Mutating a nanobody against a DUF3906 family protein

The target is a DUF3906 family protein from Bacillales, possibly a single domain of it: MSKQEELFLYRVQVKEETKGTMYIVVLAPSDEKAFAFAEQELERHMIVTPKVKEWLLLEKRRVHSGSGYVIDPTETE

The starting nanobody, numbered sequentially along its chain: DVQLVESGGGLVQAGGSLRLSCAASGFTFSDYDMYWGRQAPGKGREWVSGILKNPRIKAYASSVKGRFTISRDNAKNTLYLQMNNLKPEDTALYYCVKADGDIGDFNEVDDDLVYWGQGTQVTVSS

All structures and binding changes here come from computer predictions for each mutant, not from measurements.

Problem: What happens if we change D to H at position 102, in the nanobody's CDR3?

Solution: The mutant ranks worse. D102 rests against the target's D31, so removing one of two neighboring negative charges looks attractive. With histidine, however, the complex cannot be modelled reliably, which leaves the cause unclear. We keep the starting design as the parent.

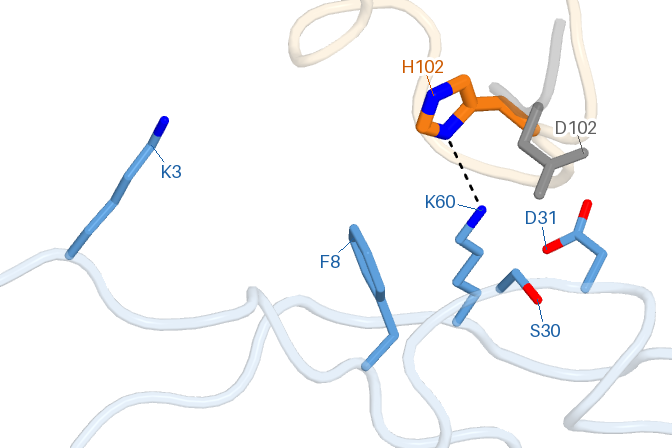
D to H at position 102 near the target's D31 and K60, with the old side chain gray, the new one orange and target residues blue. Here and below, any dashes link polar atoms that lie close in one sampled model; the description keeps to bonds found in a majority of the models.

Problem: What about A to R at position 59 in CDR2, with D to S at 102 and F to I at 106 in CDR3?

Solution: Predicted affinity is essentially unchanged. S102 hydrogen-bonds to the target's D31 and K60, and the nanobody's K53 gains a salt bridge to E32. R59 touches the target's L57 as alanine did, but I106 loses phenylalanine's contact there, and I103 loses its backbone hydrogen bond to K60. Gains and losses may cancel, and the parent stays.

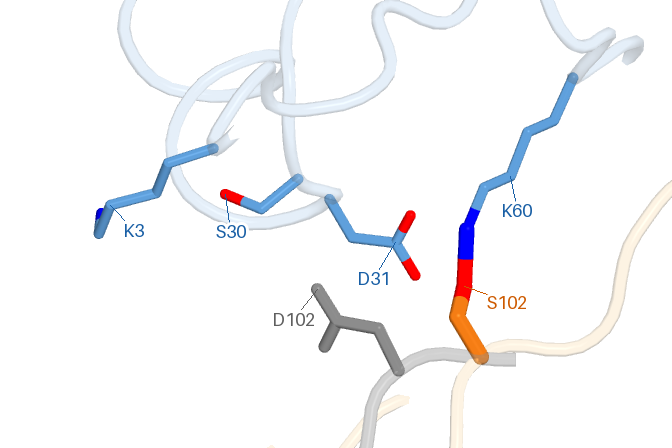
D to S at position 102, with the target's S30, D31 and K60.

Problem: How does I to Y at position 57, in CDR2, fare?

Solution: Predicted affinity increases greatly. Isoleucine touched only the target's F35. Tyrosine lies against F35, E39 and W55 and hydrogen-bonds to E39, while the nanobody's L52 now meets F35 and its D33 no longer sits near the like-charged D31. A ring tipped with a hydroxyl seems well suited to two aromatics beside an acid. This mutant becomes the parent.

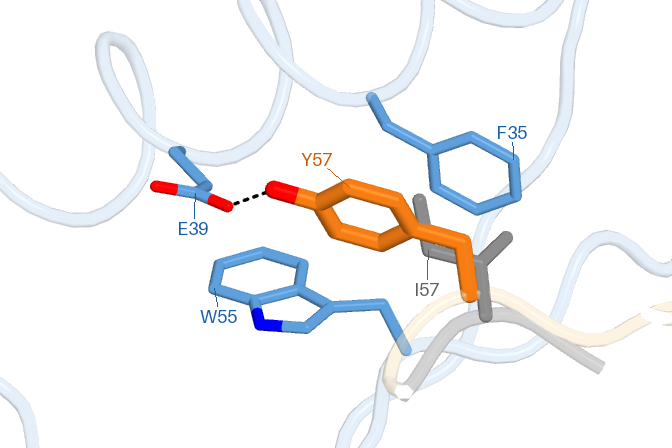
I to Y at position 57, with the target's F35, E39 and W55.

Problem: Suppose we combine Y to L at position 57, D to N at 102 and G to F at 104?

Solution: This comes out far behind in the prediction, with no dependable binding arrangement. Leucine lacks the ring and hydroxyl of Y57, and phenylalanine adds bulk where G104 only grazed the target's K60 and R62. Blame cannot be divided among the three, and all are dropped.

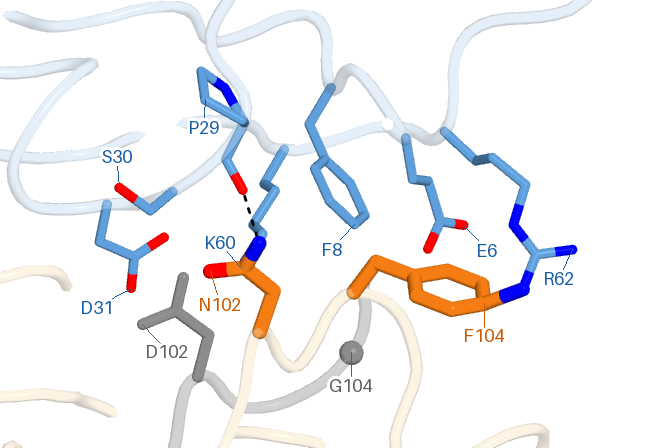
D to N at position 102 and G to F at 104, with the target's D31, K60 and R62.

Problem: What does L to Q at position 52, in CDR2, do?

Solution: It is predicted to diminish binding. Glutamine still touches the target's F35 but gains no hydrogen bond. An unpaired amide is probably a poorer neighbor for that ring than leucine, so L52 stays.

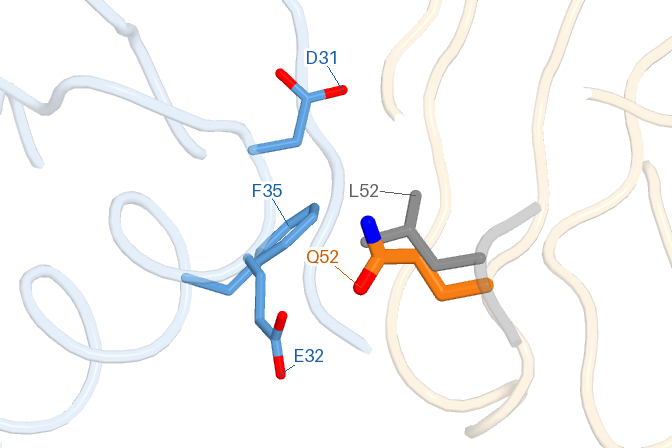
L to Q at position 52, with the target's D31, E32 and F35.

Problem: What follows from D to N at position 102 plus I to L at 103, both in CDR3?

Solution: The mutant ranks level with the parent. Neutral N102 leaves the target's D31, touches F8 and S30, and hydrogen-bonds to Y10, K60 and the backbone of P29. Meanwhile L103 only brushes K60, losing isoleucine's backbone hydrogen bond. The loop seems to swap one set of contacts for another, and neither mutation is kept.

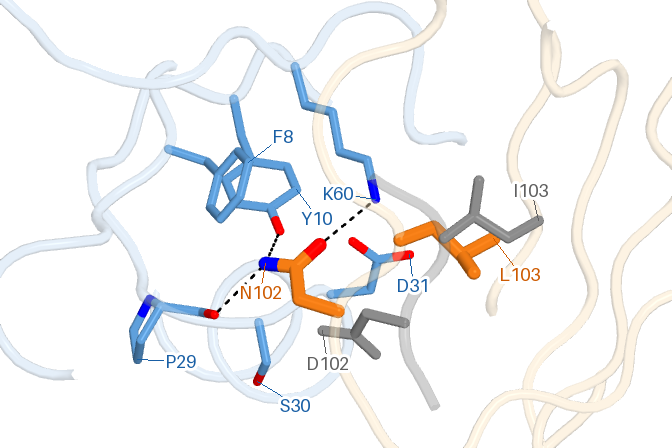
D to N at position 102 and I to L at 103, with the target's F8, Y10, P29 and K60.

Problem: How about K to R at position 58, in CDR2?

Solution: Predicted affinity decreases sharply. Arginine keeps lysine's salt bridge to the target's E54 and its backbone hydrogen bonds with W55 and L57, losing only the close packing against E54. That hardly explains so large a drop, but it shows that preserving charge is no guarantee. The parent stands.

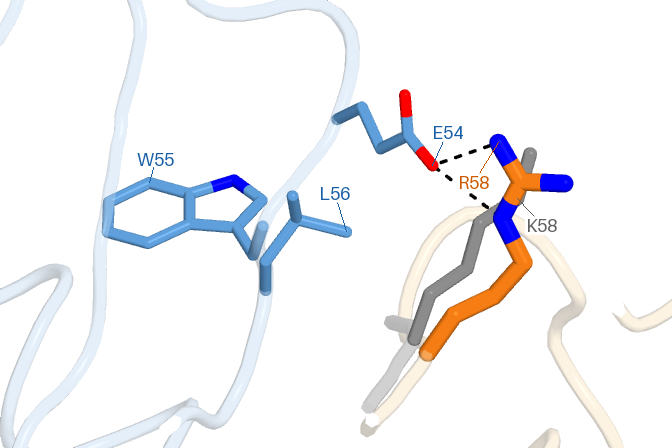
K to R at position 58, with the target's E54, W55 and L56.

Problem: What if we make R to Y at position 56, Y to N at 57 and F to M at 106?

Solution: The mutant ranks far worse, and its placement is uncertain. In the parent, R56 lies against the target's W55 and hydrogen-bonds to the backbones of V52 and W55, while F106 covers L57, L58 and E59. Replacing both along with Y57 may remove too much support at once. We discard all three mutations.

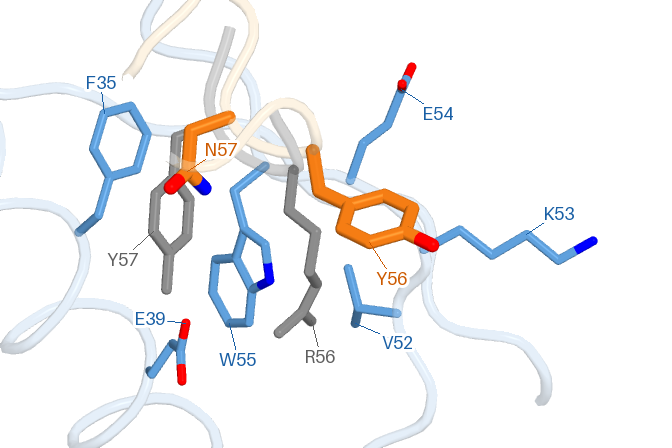
R to Y at position 56 and Y to N at 57, overlaid on the parent's pose, with the target's F35, E39, V52 and W55.

Problem: And Y to F at position 57, paired with F to E at 106?

Solution: The pair is predicted to diminish binding severely, and no trustworthy complex emerges. Phenylalanine keeps the ring at 57 but cannot hydrogen-bond to the target's E39. Glutamate puts a negative charge where F106 met two target leucines and the acidic E59. Either could be costly, and neither is kept.

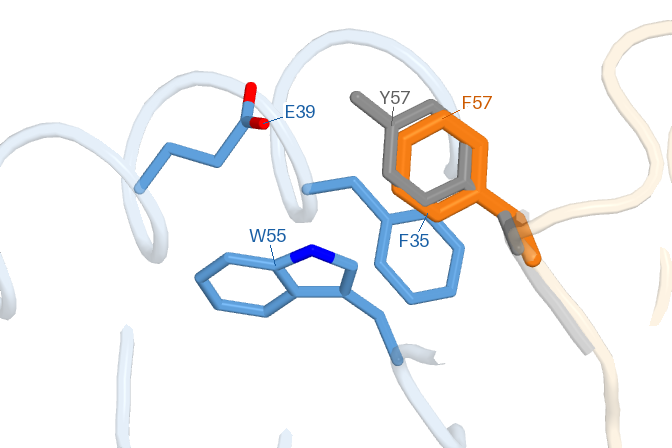
Y to F at position 57, with the target's F35, E39 and W55.

Problem: Where do K to W at position 58 and D to M at 102 lead?

Solution: They land far behind in the prediction. Tryptophan cannot form the salt bridge to the target's E54, and methionine cannot be expected to replace the polar character of D102, which hydrogen-bonded to the backbone of D31. The modelled complex is too uncertain to tell whether bulk or lost polarity matters. The parent is retained.

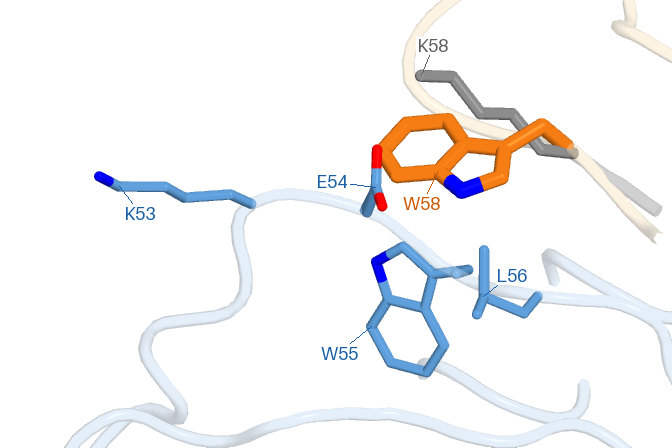
K to W at position 58, overlaid on the parent's pose, with the target's E54, W55 and L56.

Problem: What comes of L to Y at position 52 with K to L at 58?

Solution: The mutant comes out ahead in the prediction. Y52 keeps the contact with the target's F35 and also reaches D31, hydrogen-bonding to it. L58 gives up the salt bridge but nestles against the target's E54 and L56, with the backbone pairing intact. Position 58 can evidently do without a charge here, though neither mutation can claim the gain alone. Both enter the parent.

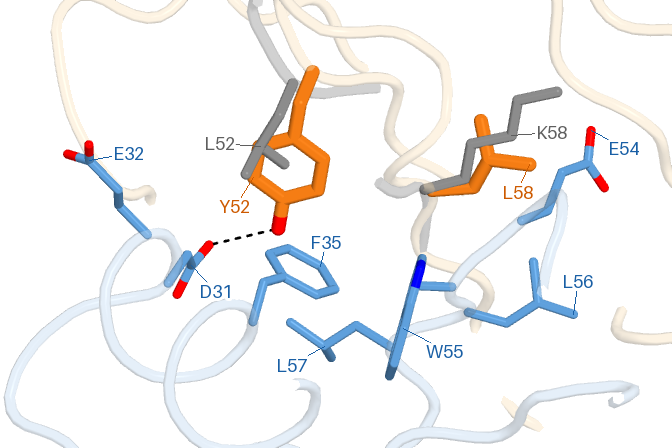
L to Y at position 52 and K to L at 58, with the target's D31, F35, E54 and L56.

Problem: How do Y to M at position 57, L to M at 58 and D to K at 102 compare?

Solution: Predicted affinity decreases steeply. M58 reproduces leucine's contacts, and M57 still touches the target's F35 and W55 but loses the hydrogen bond to E39. K102 finds no lasting partner, despite being opposite in charge to the target's D31. The nanobody's Y60 and F106 also let go of L57, suggesting a broader loosening. The parent is unchanged.

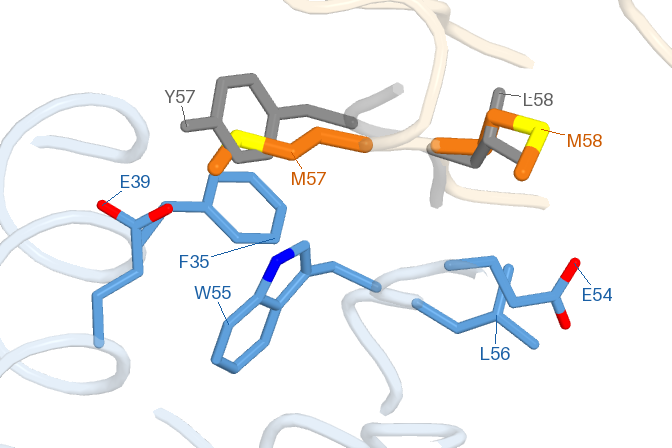
Y to M at position 57 and L to M at 58, with the target's F35, E39, W55 and L56.

Problem: What is the effect of G to D at position 104, F to W at 106 and L to F at 113, all in CDR3?

Solution: Together they are predicted to boost binding. G104 offered a backbone hydrogen bond to the target's K60, whereas D104 forms salt bridges with K60 and R62 and touches F8, albeit near the acidic E6. The nanobody's E108 loses its own bridge to R62. W106 gives up phenylalanine's contacts with L57 and K60, and position 113 has no stable contact before or after. The aspartate is the likeliest contributor, though it is not tested alone. All three carry forward.

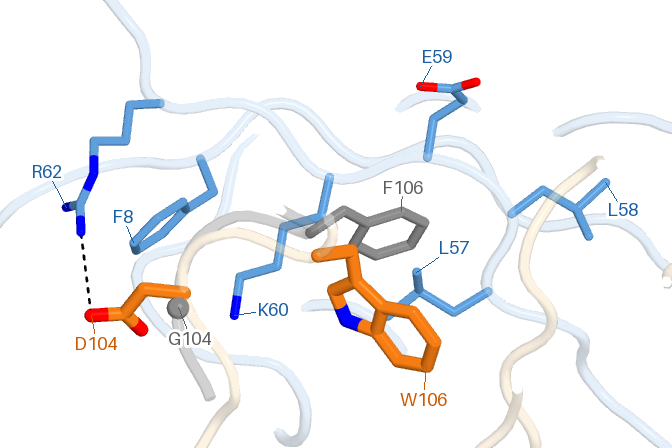
G to D at position 104 and F to W at 106, with the target's F8, L57, K60 and R62.

Problem: What happens with Y to F at position 52 and D to S at 102?

Solution: The mutant ranks much worse. F52 still lies against the target's D31 and F35 but cannot hydrogen-bond, and S102 only skims D31 and K60. Two hydrogen bonds to D31 thus vanish together, which probably outweighs the relief of like charges at D102 and D104. We keep the parent.

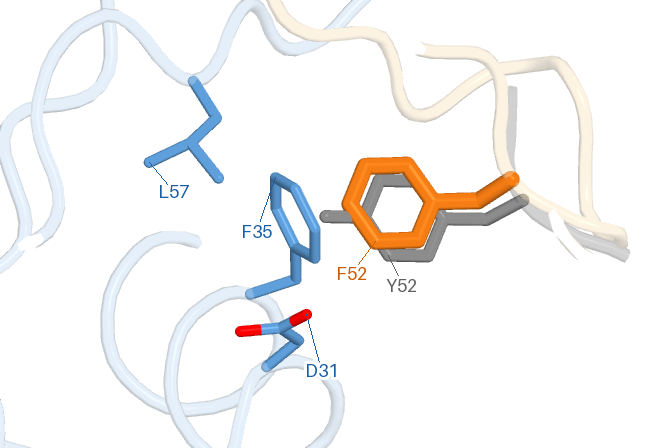
Y to F at position 52, with the target's D31, F35 and L57.

Problem: What about I to T at position 103, in CDR3?

Solution: Predicted affinity decreases. The backbone hydrogen bond from position 103 to the target's K60 disappears, as does the salt bridge from D104 to K60. Since leucine also lost that hydrogen bond, isoleucine may help by shaping the loop. I103 stays.

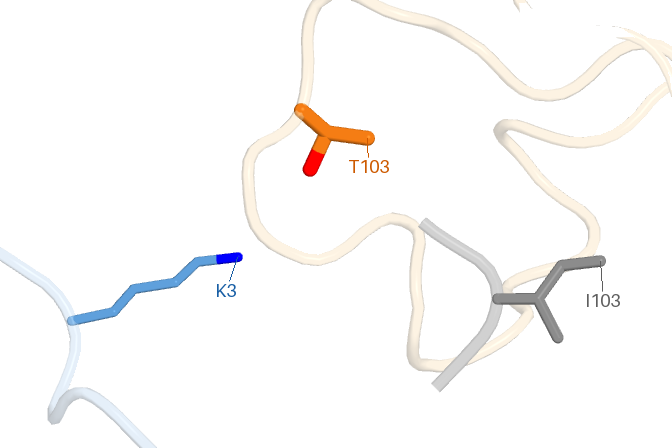
I to T at position 103, with the parent overlaid on the mutant's pose and the target's K3 drawn.

Problem: How do R to T at position 56, Y to N at 57 and L to D at 58 fare?

Solution: They fall far behind in the prediction, leaving the complex poorly defined. Short polar side chains replace three residues that pair with or cover the target's strand around W55, and aspartate puts a negative charge where leucine met E54. Lost packing and repulsion are both plausible causes. The parent stands.

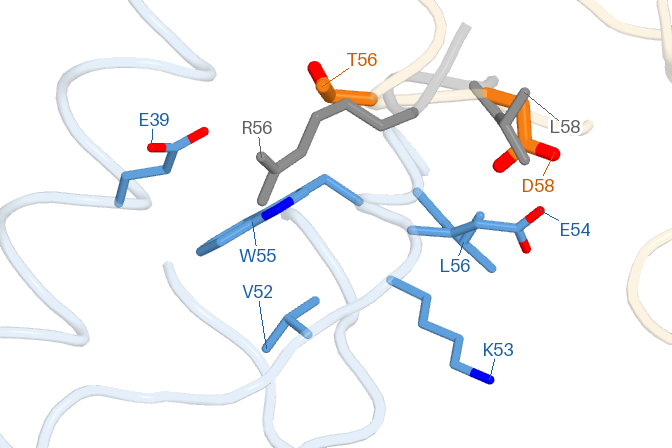
R to T at position 56 and L to D at 58, overlaid on the parent's pose, with the target's V52, E54, W55 and L56.

The best design carries Y52, Y57, L58, D104, W106 and F113. It ranks far better than the start, and its interface is predicted with confidence: DVQLVESGGGLVQAGGSLRLSCAASGFTFSDYDMYWGRQAPGKGREWVSGIYKNPRYLAYASSVKGRFTISRDNAKNTLYLQMNNLKPEDTALYYCVKADGDIDDWNEVDDDFVYWGQGTQVTVSS

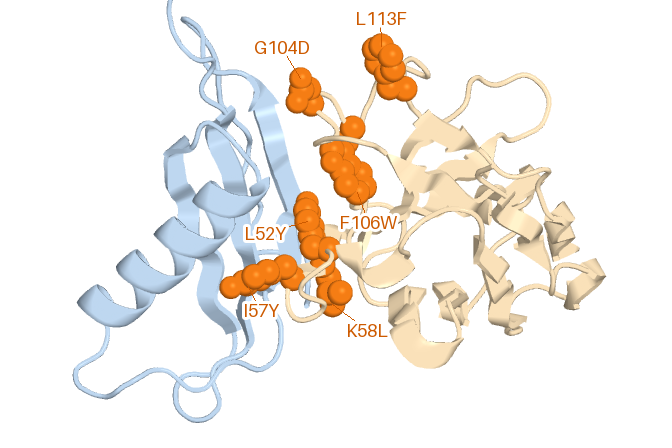
The final complex, with the target pale blue, the nanobody pale orange and the mutated side chains as orange spheres.

The predictions favor a binder whose R56, L58 and Y60 pair backbone to backbone with the target's strand at W55 and L57, supported by framework K65 at the target's Q13 and L58. Tyrosines at 52 and 57 each set a ring against F35 and hydrogen-bond to an acid, D31 and E39 respectively, with the clearest evidence for Y57. In CDR3, the preferred combination is D102 at the backbone of D31, I103 holding K60, and an acidic side chain at 104 between K60 and R62.

The same predictions argue against glutamine at 52, arginine at 58, histidine at 102 and threonine at 103. Every mutant that replaces either tyrosine also falls far behind, though always alongside other mutations. Removing the like charge beside the target's D31 never brings a predicted gain, so an apparent repulsion should be weighed against the other contacts that residue makes.